The target is an acyl carrier protein from Streptomyces, possibly a single domain of it. Its binding site is largely helical, with exposed hydrophobic side chains flanked by arginines and an acidic loop.

Target sequence: MATTRRETLEDLIHWRRDLPELRAALRRHTGPATVTFTRSHAAAALERTIAGLAIPSQLAAWTQAVHFEEDVDINDNDLDLLTQFLLELSTPELFTPVTLATCQHWLVRLRSTLDG

The binder is a nanobody, numbered sequentially along its chain, and it starts as: DVQLQESGGGSVQAGGSLTLSCTASGLESGRYLMGWYRQAPGKERELIATIFNKGTTAYKDSVQGRFIITRDNTGDNTKSTVTLQMNRLKPEDTAVYYCNTWDYYEDRDTWGQGTRVTVSS

Predicted starting complex, target first:
Amino acid sequence: MATTRRETLEDLIHWRRDLPELRAALRRHTGPATVTFTRSHAAAALERTIAGLAIPSQLAAWTQAVHFEEDVDINDNDLDLLTQFLLELSTPELFTPVTLATCQHWLVRLRSTLDG
Amino acid sequence: DVQLQESGGGSVQAGGSLTLSCTASGLESGRYLMGWYRQAPGKERELIATIFNKGTTAYKDSVQGRFIITRDNTGDNTKSTVTLQMNRLKPEDTAVYYCNTWDYYEDRDTWGQGTRVTVSS
């Protein structure tokens, strides 16, 4: 079982456990820890949802948890892109509902490397 | 317990500006999300602006570019002030505006008393 805040944050960004369990652990674990959220983490969560291993509402809740945690840093190279990803999927009230079409659209955006 | 104190509402002509302020006290650091909602007559309360712990902001399309949410992080960890600067106001912005805090871990909202904004043409 994960026993440190860093390990729990890693489990969060990799979506290795159910959110209620992760929330409870993060509430209990204090102290300095930092993990980095990357395109790979976002893409994996989208793929999980497209594959039917999670439903869109679970993806939205997971994204909200990732966006809420101050100790989850965003990869510098993709700051704007991943910030928009987190914002749009965590706050559907202000954007559009999270659907499988949304997931497919975002997966294409995250995998685009045309800019080099 | 979280307590909210709102101020800044009133009446203005279309095109005018108002600033709403909300001071939340009794906060536990890193635990709450803050934002502004509004409720026009006969409508449901709607989220219009929010500010995240990391400082990112999000807005409803109808206010994007006209409203600015900011958060004062220079104070005590148990207090936070969130401001909504409302520019180029339109009659359709007429509503009661509510400050909100959301306790992420308890899934609990705390609401301000509501601040009336009236925009006349």

All structures and binding outcomes here are computed predictions, and none comes from an experiment.

At the outset, the binder's CDR2 lies against target His67, Phe68 and Leu87, while CDR3 reaches target Arg23, Arg27 and Gln64. Framework residues meet target Glu93 and Leu94. Each variant is built on the running best and compared with it.

With p.Tyr104Gly in CDR3, computed binding goes up. The tyrosine packs against target Arg23, Ala65 and Phe68, whereas glycine hydrogen-bonds to Arg23 through its backbone. Binder Arg31 also trades an unfavorable approach to target Arg27 for one to Arg5, and gains Phe68 packing and a salt bridge with Asp71. Removing the ring may let the loop settle more comfortably. This becomes the running best.

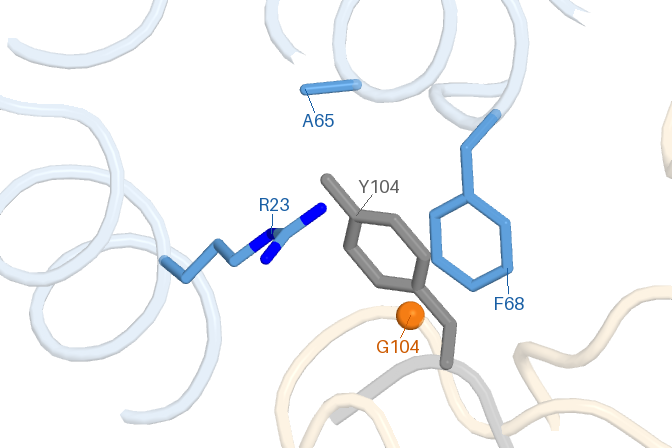
Binder p.Tyr104Gly, with the old side chain in gray, the new residue in orange and target Arg23, Ala65 and Phe68 in blue. Each close-up shows one of several predicted models, with close polar atoms joined by dashes; some don't hold up in repeat predictions, and the text doesn't count them.

The CDR2 change p.Tyr59Gly ranks far worse. Both residues only graze target Leu94, so direct contact explains little, although binder Arg31 loses its new interactions. The tyrosine may support the nanobody's own structure.

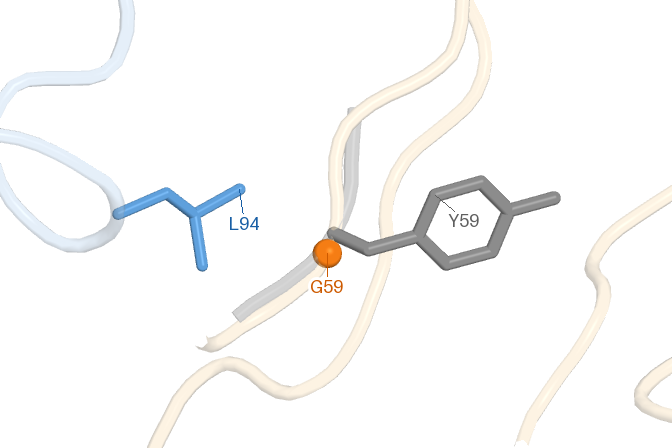
Binder p.Tyr59Gly beside target Leu94.

Also in CDR2, p.Phe52Trp is predicted to stabilize the complex. Phenylalanine rests on target His67, Leu87 and Thr91; tryptophan keeps His67 and shifts its other packing to Gln64, Phe68 and Ser90. The broader ring probably covers this partly polar, partly aromatic surface more fully. The change is carried forward.

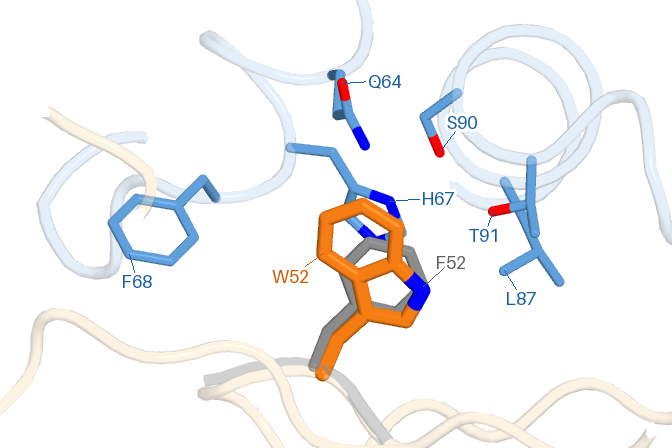
Binder p.Phe52Trp with target Gln64, His67, Phe68, Leu87, Ser90 and Thr91.

Computed binding goes down sharply with p.Tyr32Gln in CDR1. Glutamine actually packs on target Phe68, which tyrosine only brushes, but binder Tyr105 loses its packing on target Glu69. Tyr32 may matter for positioning the neighboring loops.

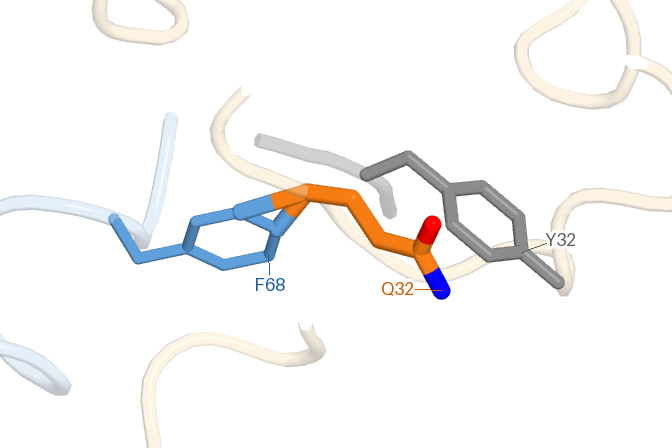
Binder p.Tyr32Gln beside target Phe68.

The pair p.Gly30Arg/p.Thr56Asn ranks better. In CDR1, glycine skims target Phe68 and arginine finds no lasting partner. In CDR2, threonine packs on target Leu87, while asparagine adds Thr83 and a hydrogen bond to His67. That amide contact is a plausible source of the gain, but neither change is tested alone. Both join the running best.

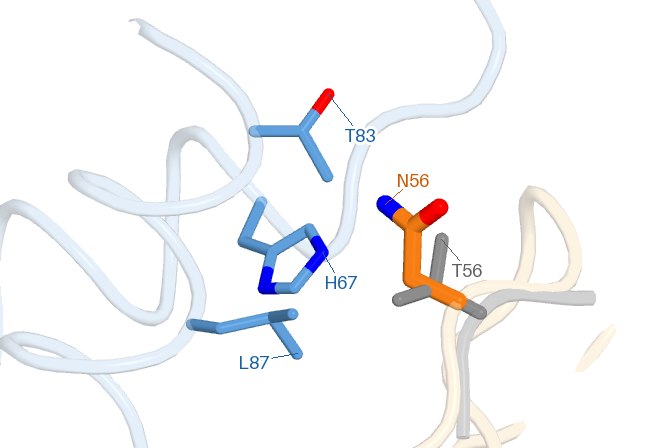
Binder p.Thr56Asn with target His67, Thr83 and Leu87.

The variant p.Glu28Tyr/p.Gly104Tyr is predicted to destabilize the complex. Binder Glu28 in CDR1 forms a salt bridge with target Arg27, and tyrosine offers nothing in its place. The restored Tyr104 regains its original packing at the expense of the backbone bond to target Arg23. Either change could be responsible.

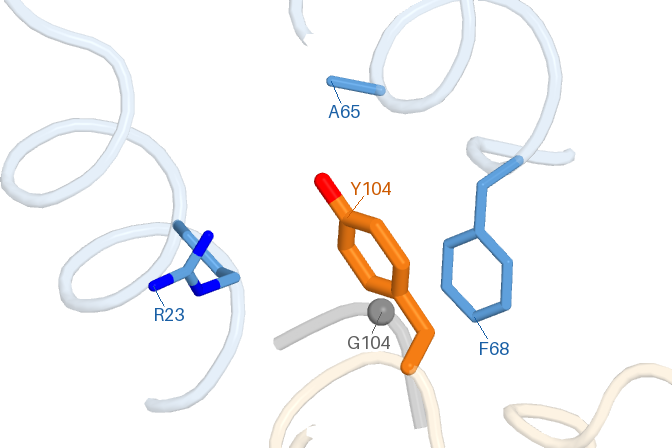
Binder p.Gly104Tyr with target Arg23, Ala65 and Phe68.

With p.Asn56Gly, computed binding goes down steeply. The hydrogen bond to target His67 disappears, along with packing on Thr83 and Leu87. This single change suggests that the side chain at 56 contributes substantially, though glycine may also loosen CDR2.

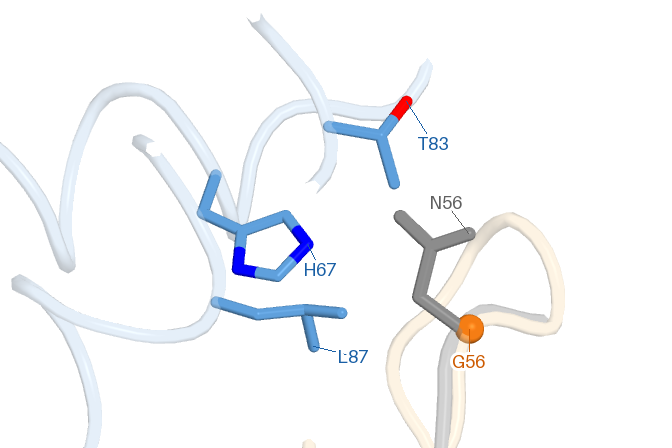
Binder p.Asn56Gly with target His67, Thr83 and Leu87.

In CDR3, p.Tyr105Glu ranks far worse. Tyrosine lies across target Leu26, Arg27, Phe68 and Glu69, and hydrogen-bonds to Glu69. Glutamate retains only Arg27, through packing and a backbone hydrogen bond. An acid may look attractive beside an arginine, but it seems a poor substitute for a ring on this hydrophobic patch.

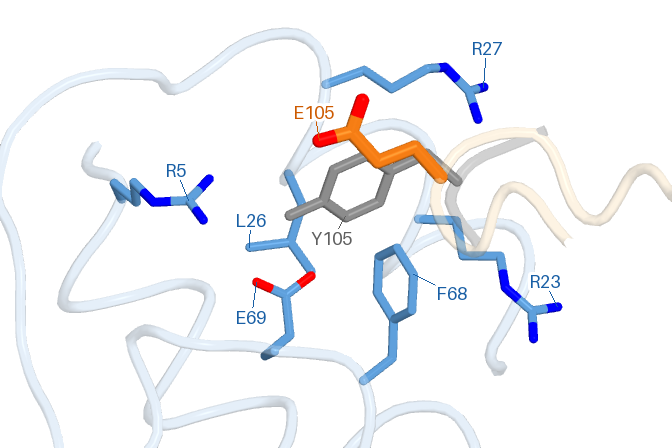
Binder p.Tyr105Glu with target Leu26, Arg27, Phe68, Glu69 and nearby arginines.

The CDR3 change p.Asp103Leu is predicted to destabilize the complex severely. Aspartate has only marginal contact with target Phe68, yet the leucine variant cannot be placed reliably on the target. The contacts do not explain this; a role in shaping the loop is one possibility.

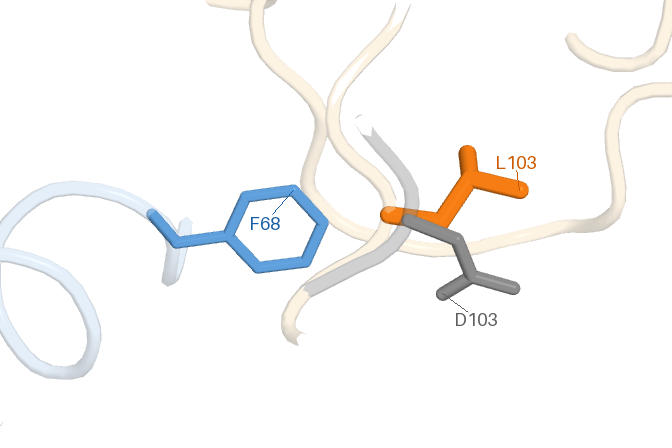
Binder p.Asp103Leu, laid onto the earlier design's pose, near target Phe68.

Computed binding is essentially unchanged by p.Thr50Val in CDR2. These similarly shaped residues both sit at the fringe of target Thr91 and Leu94, so the hydroxyl appears dispensable. The running best keeps threonine.

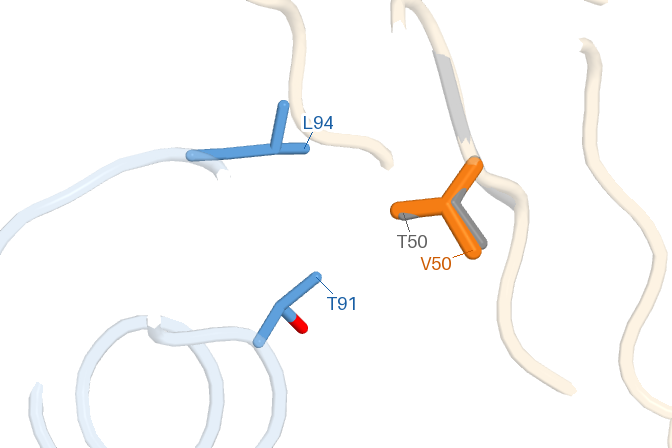
Binder p.Thr50Val with target Thr91 and Leu94.

Together, p.Asn56Ser/p.Glu106Asp rank worse. Serine preserves the bond to target His67 and packing on Leu87 but no longer reaches Thr83. In CDR3, the shorter Asp106 loses the salt bridge to target Arg27, which binder Asp103 picks up. Both changes keep the general chemistry and reduce reach, and either may account for the decline.

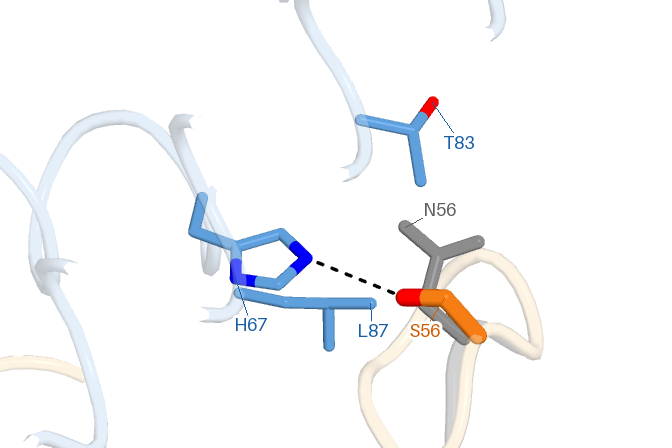
Binder p.Asn56Ser with target His67, Thr83 and Leu87.

For p.Tyr105Ser, computed binding goes down a long way. Serine keeps none of the tyrosine's contacts with target Leu26, Arg27, Phe68 or Glu69. A hydroxyl apparently achieves little here without the ring that carries it to the surface.

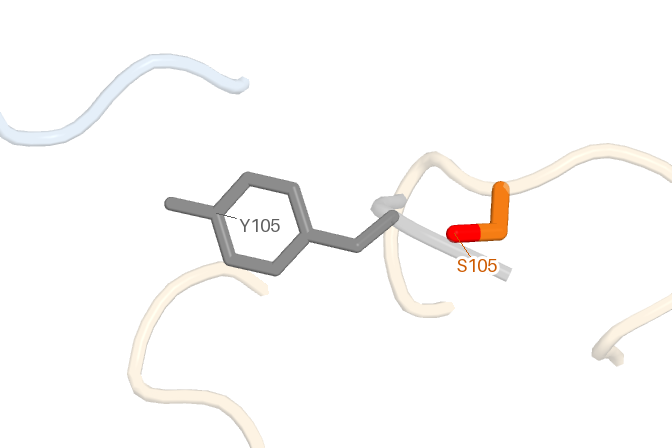
Binder p.Tyr105Ser, with the old binder laid onto the new pose and no target residue close enough to draw.

The combination p.Tyr59Val/p.Trp102Leu is predicted to destabilize the complex. Position 59 stays at the margin of target Leu94. In CDR3, tryptophan spans target Gln64 and Phe68, while leucine reaches only Phe68. Reduced coverage could explain the result, as could lost structural support at 59.

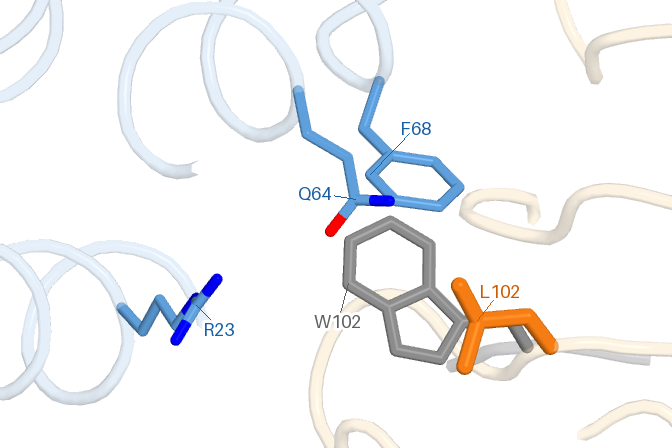
Binder p.Trp102Leu with target Arg23, Gln64 and Phe68.

Next, p.Asn56Phe/p.Asp107Glu ranks worse. Phenylalanine packs on target Ile74 and Thr83, but leaves Leu87 and cannot supply the hydrogen bond to His67. Either acid at CDR3 position 107 packs and forms a salt bridge with target Arg23. That makes 56 the likelier cause, though the pair cannot settle it.

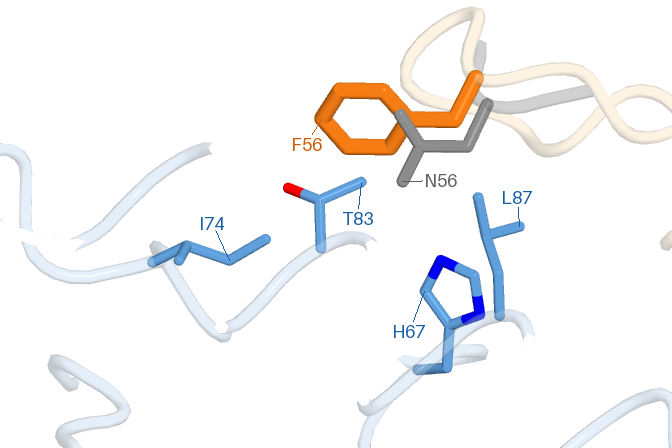
Binder p.Asn56Phe with target His67, Ile74, Thr83 and Leu87.

Computed binding goes down markedly with p.Thr57Asn/p.Gly104Leu. CDR2 position 57 hardly meets target Leu87 in either form. Leu104 packs on target Gln64 and Phe68, but the backbone bond to Arg23 is lost, as is binder Trp102's contact with Phe68. Bulk at 104 may crowd its neighbor, although the change at 57 could also contribute.

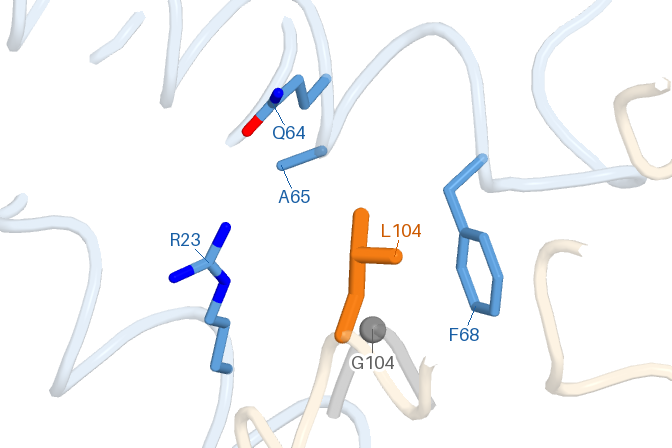
Binder p.Gly104Leu with target Arg23, Gln64, Ala65 and Phe68.

The CDR1 pair p.Glu28Pro/p.Tyr32Trp ranks far worse. Proline removes the salt bridge to target Arg27 and constrains the backbone, while tryptophan loses even the tyrosine's faint contact with target Phe68. Lost charge pairing and a distorted loop are both plausible.

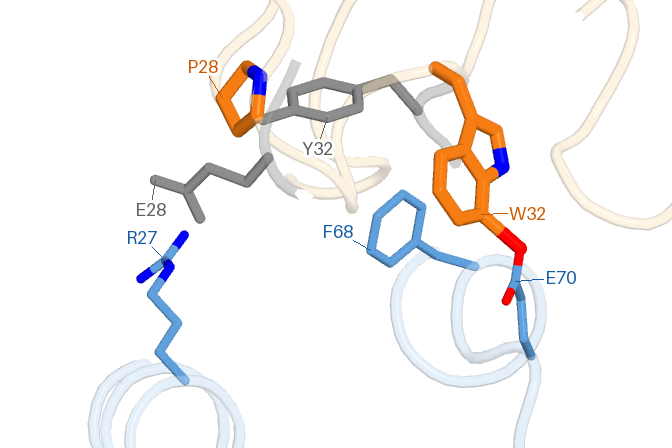
Binder p.Glu28Pro/p.Tyr32Trp with target Arg27, Phe68 and Glu70.

Applied to the present running best, p.Tyr59Gly is again predicted to destabilize the complex greatly. Tyrosine still only grazes target Leu94, and this time the variant has no dependable binding pose. The repeat supports an indirect, structural role for binder Tyr59.

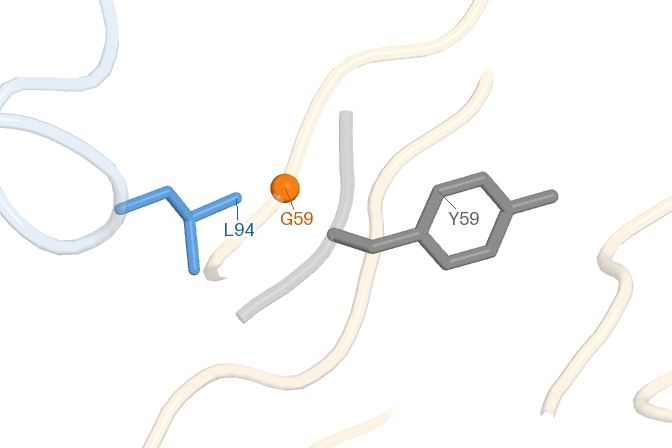
Binder p.Tyr59Gly, laid onto the earlier design's pose, near target Leu94.

With p.Arg31Ile/p.Tyr32Ser in CDR1, computed binding goes down. In the running best, binder Arg31 packs and forms a salt bridge with target Glu70; isoleucine does neither. Position 32 remains peripheral to target Phe68. Losing a positive charge beside the acidic loop may hurt, but its effect cannot be separated from that of losing Tyr32.

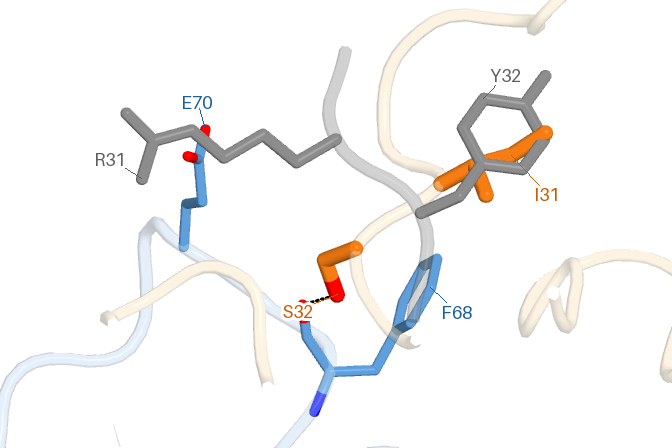
Binder p.Arg31Ile/p.Tyr32Ser with target Phe68 and Glu70.

The change p.Tyr105Ile ranks worse. Isoleucine maintains packing on target Leu26, Arg27 and Phe68 and adds a backbone hydrogen bond to Arg27, but loses Glu69. The penalty is milder than with glutamate or serine, suggesting that hydrophobic bulk does part of the tyrosine's job and its reach to Glu69 adds more.

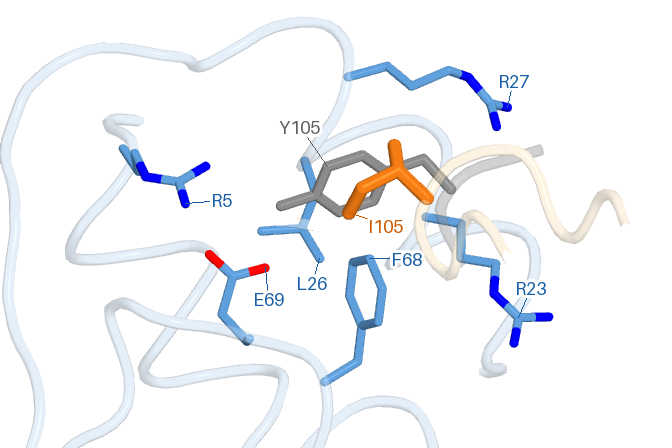
Binder p.Tyr105Ile with target Leu26, Arg27, Phe68, Glu69 and nearby arginines.

The best design overall carries p.Gly30Arg/p.Phe52Trp/p.Thr56Asn/p.Tyr104Gly. It ranks far better than the start, and its interface is predicted with confidence.

Final sequence: DVQLQESGGGSVQAGGSLTLSCTASGLESRRYLMGWYRQAPGKERELIATIWNKGNTAYKDSVQGRFIITRDNTGDNTKSTVTLQMNRLKPEDTAVYYCNTWDGYEDRDTWGQGTRVTVSS

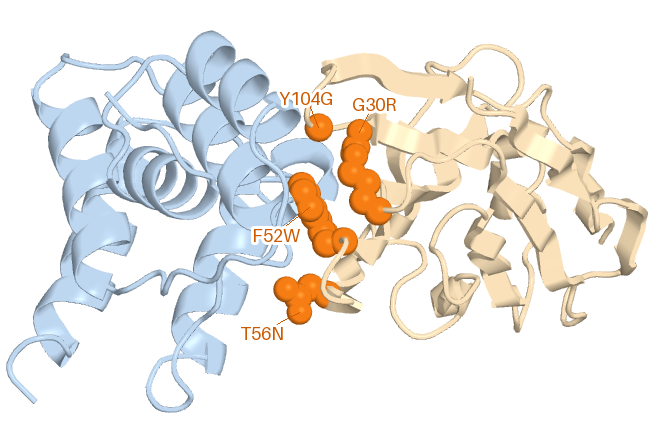
The whole final complex, with the target in pale blue, the binder in pale orange and the side chains that differ from the start as orange spheres.

Against this target, the predictions favor aromatic side chains around its Phe68. Binder Trp52 covers the target's His67 and Phe68 and, in the final model, hydrogen-bonds to Thr91. Binder Tyr105 combines packing on the target's Leu26 and Phe68 with a hydrogen bond to Glu69, and binder Trp102 packs alongside. Glycine is preferred at binder position 104, where the backbone meets target Arg23, and asparagine at 56, where it bonds to target His67 while packing on Thr83 and Leu87.

Complementary charges surround this core, although no variant isolates their contributions. Binder Glu28 and Glu106 pair with target Arg27, and binder Asp107 with target Arg23. Binder Arg31 and Lys54 face target Glu70 and Asp73. The predictions argue against bulk at binder position 104, a small or acidic residue at 105, and stripping the side chain from 56. They also favor keeping binder Tyr32, Tyr59 and Asp103, whose replacement proves costly despite their minimal contact with the target.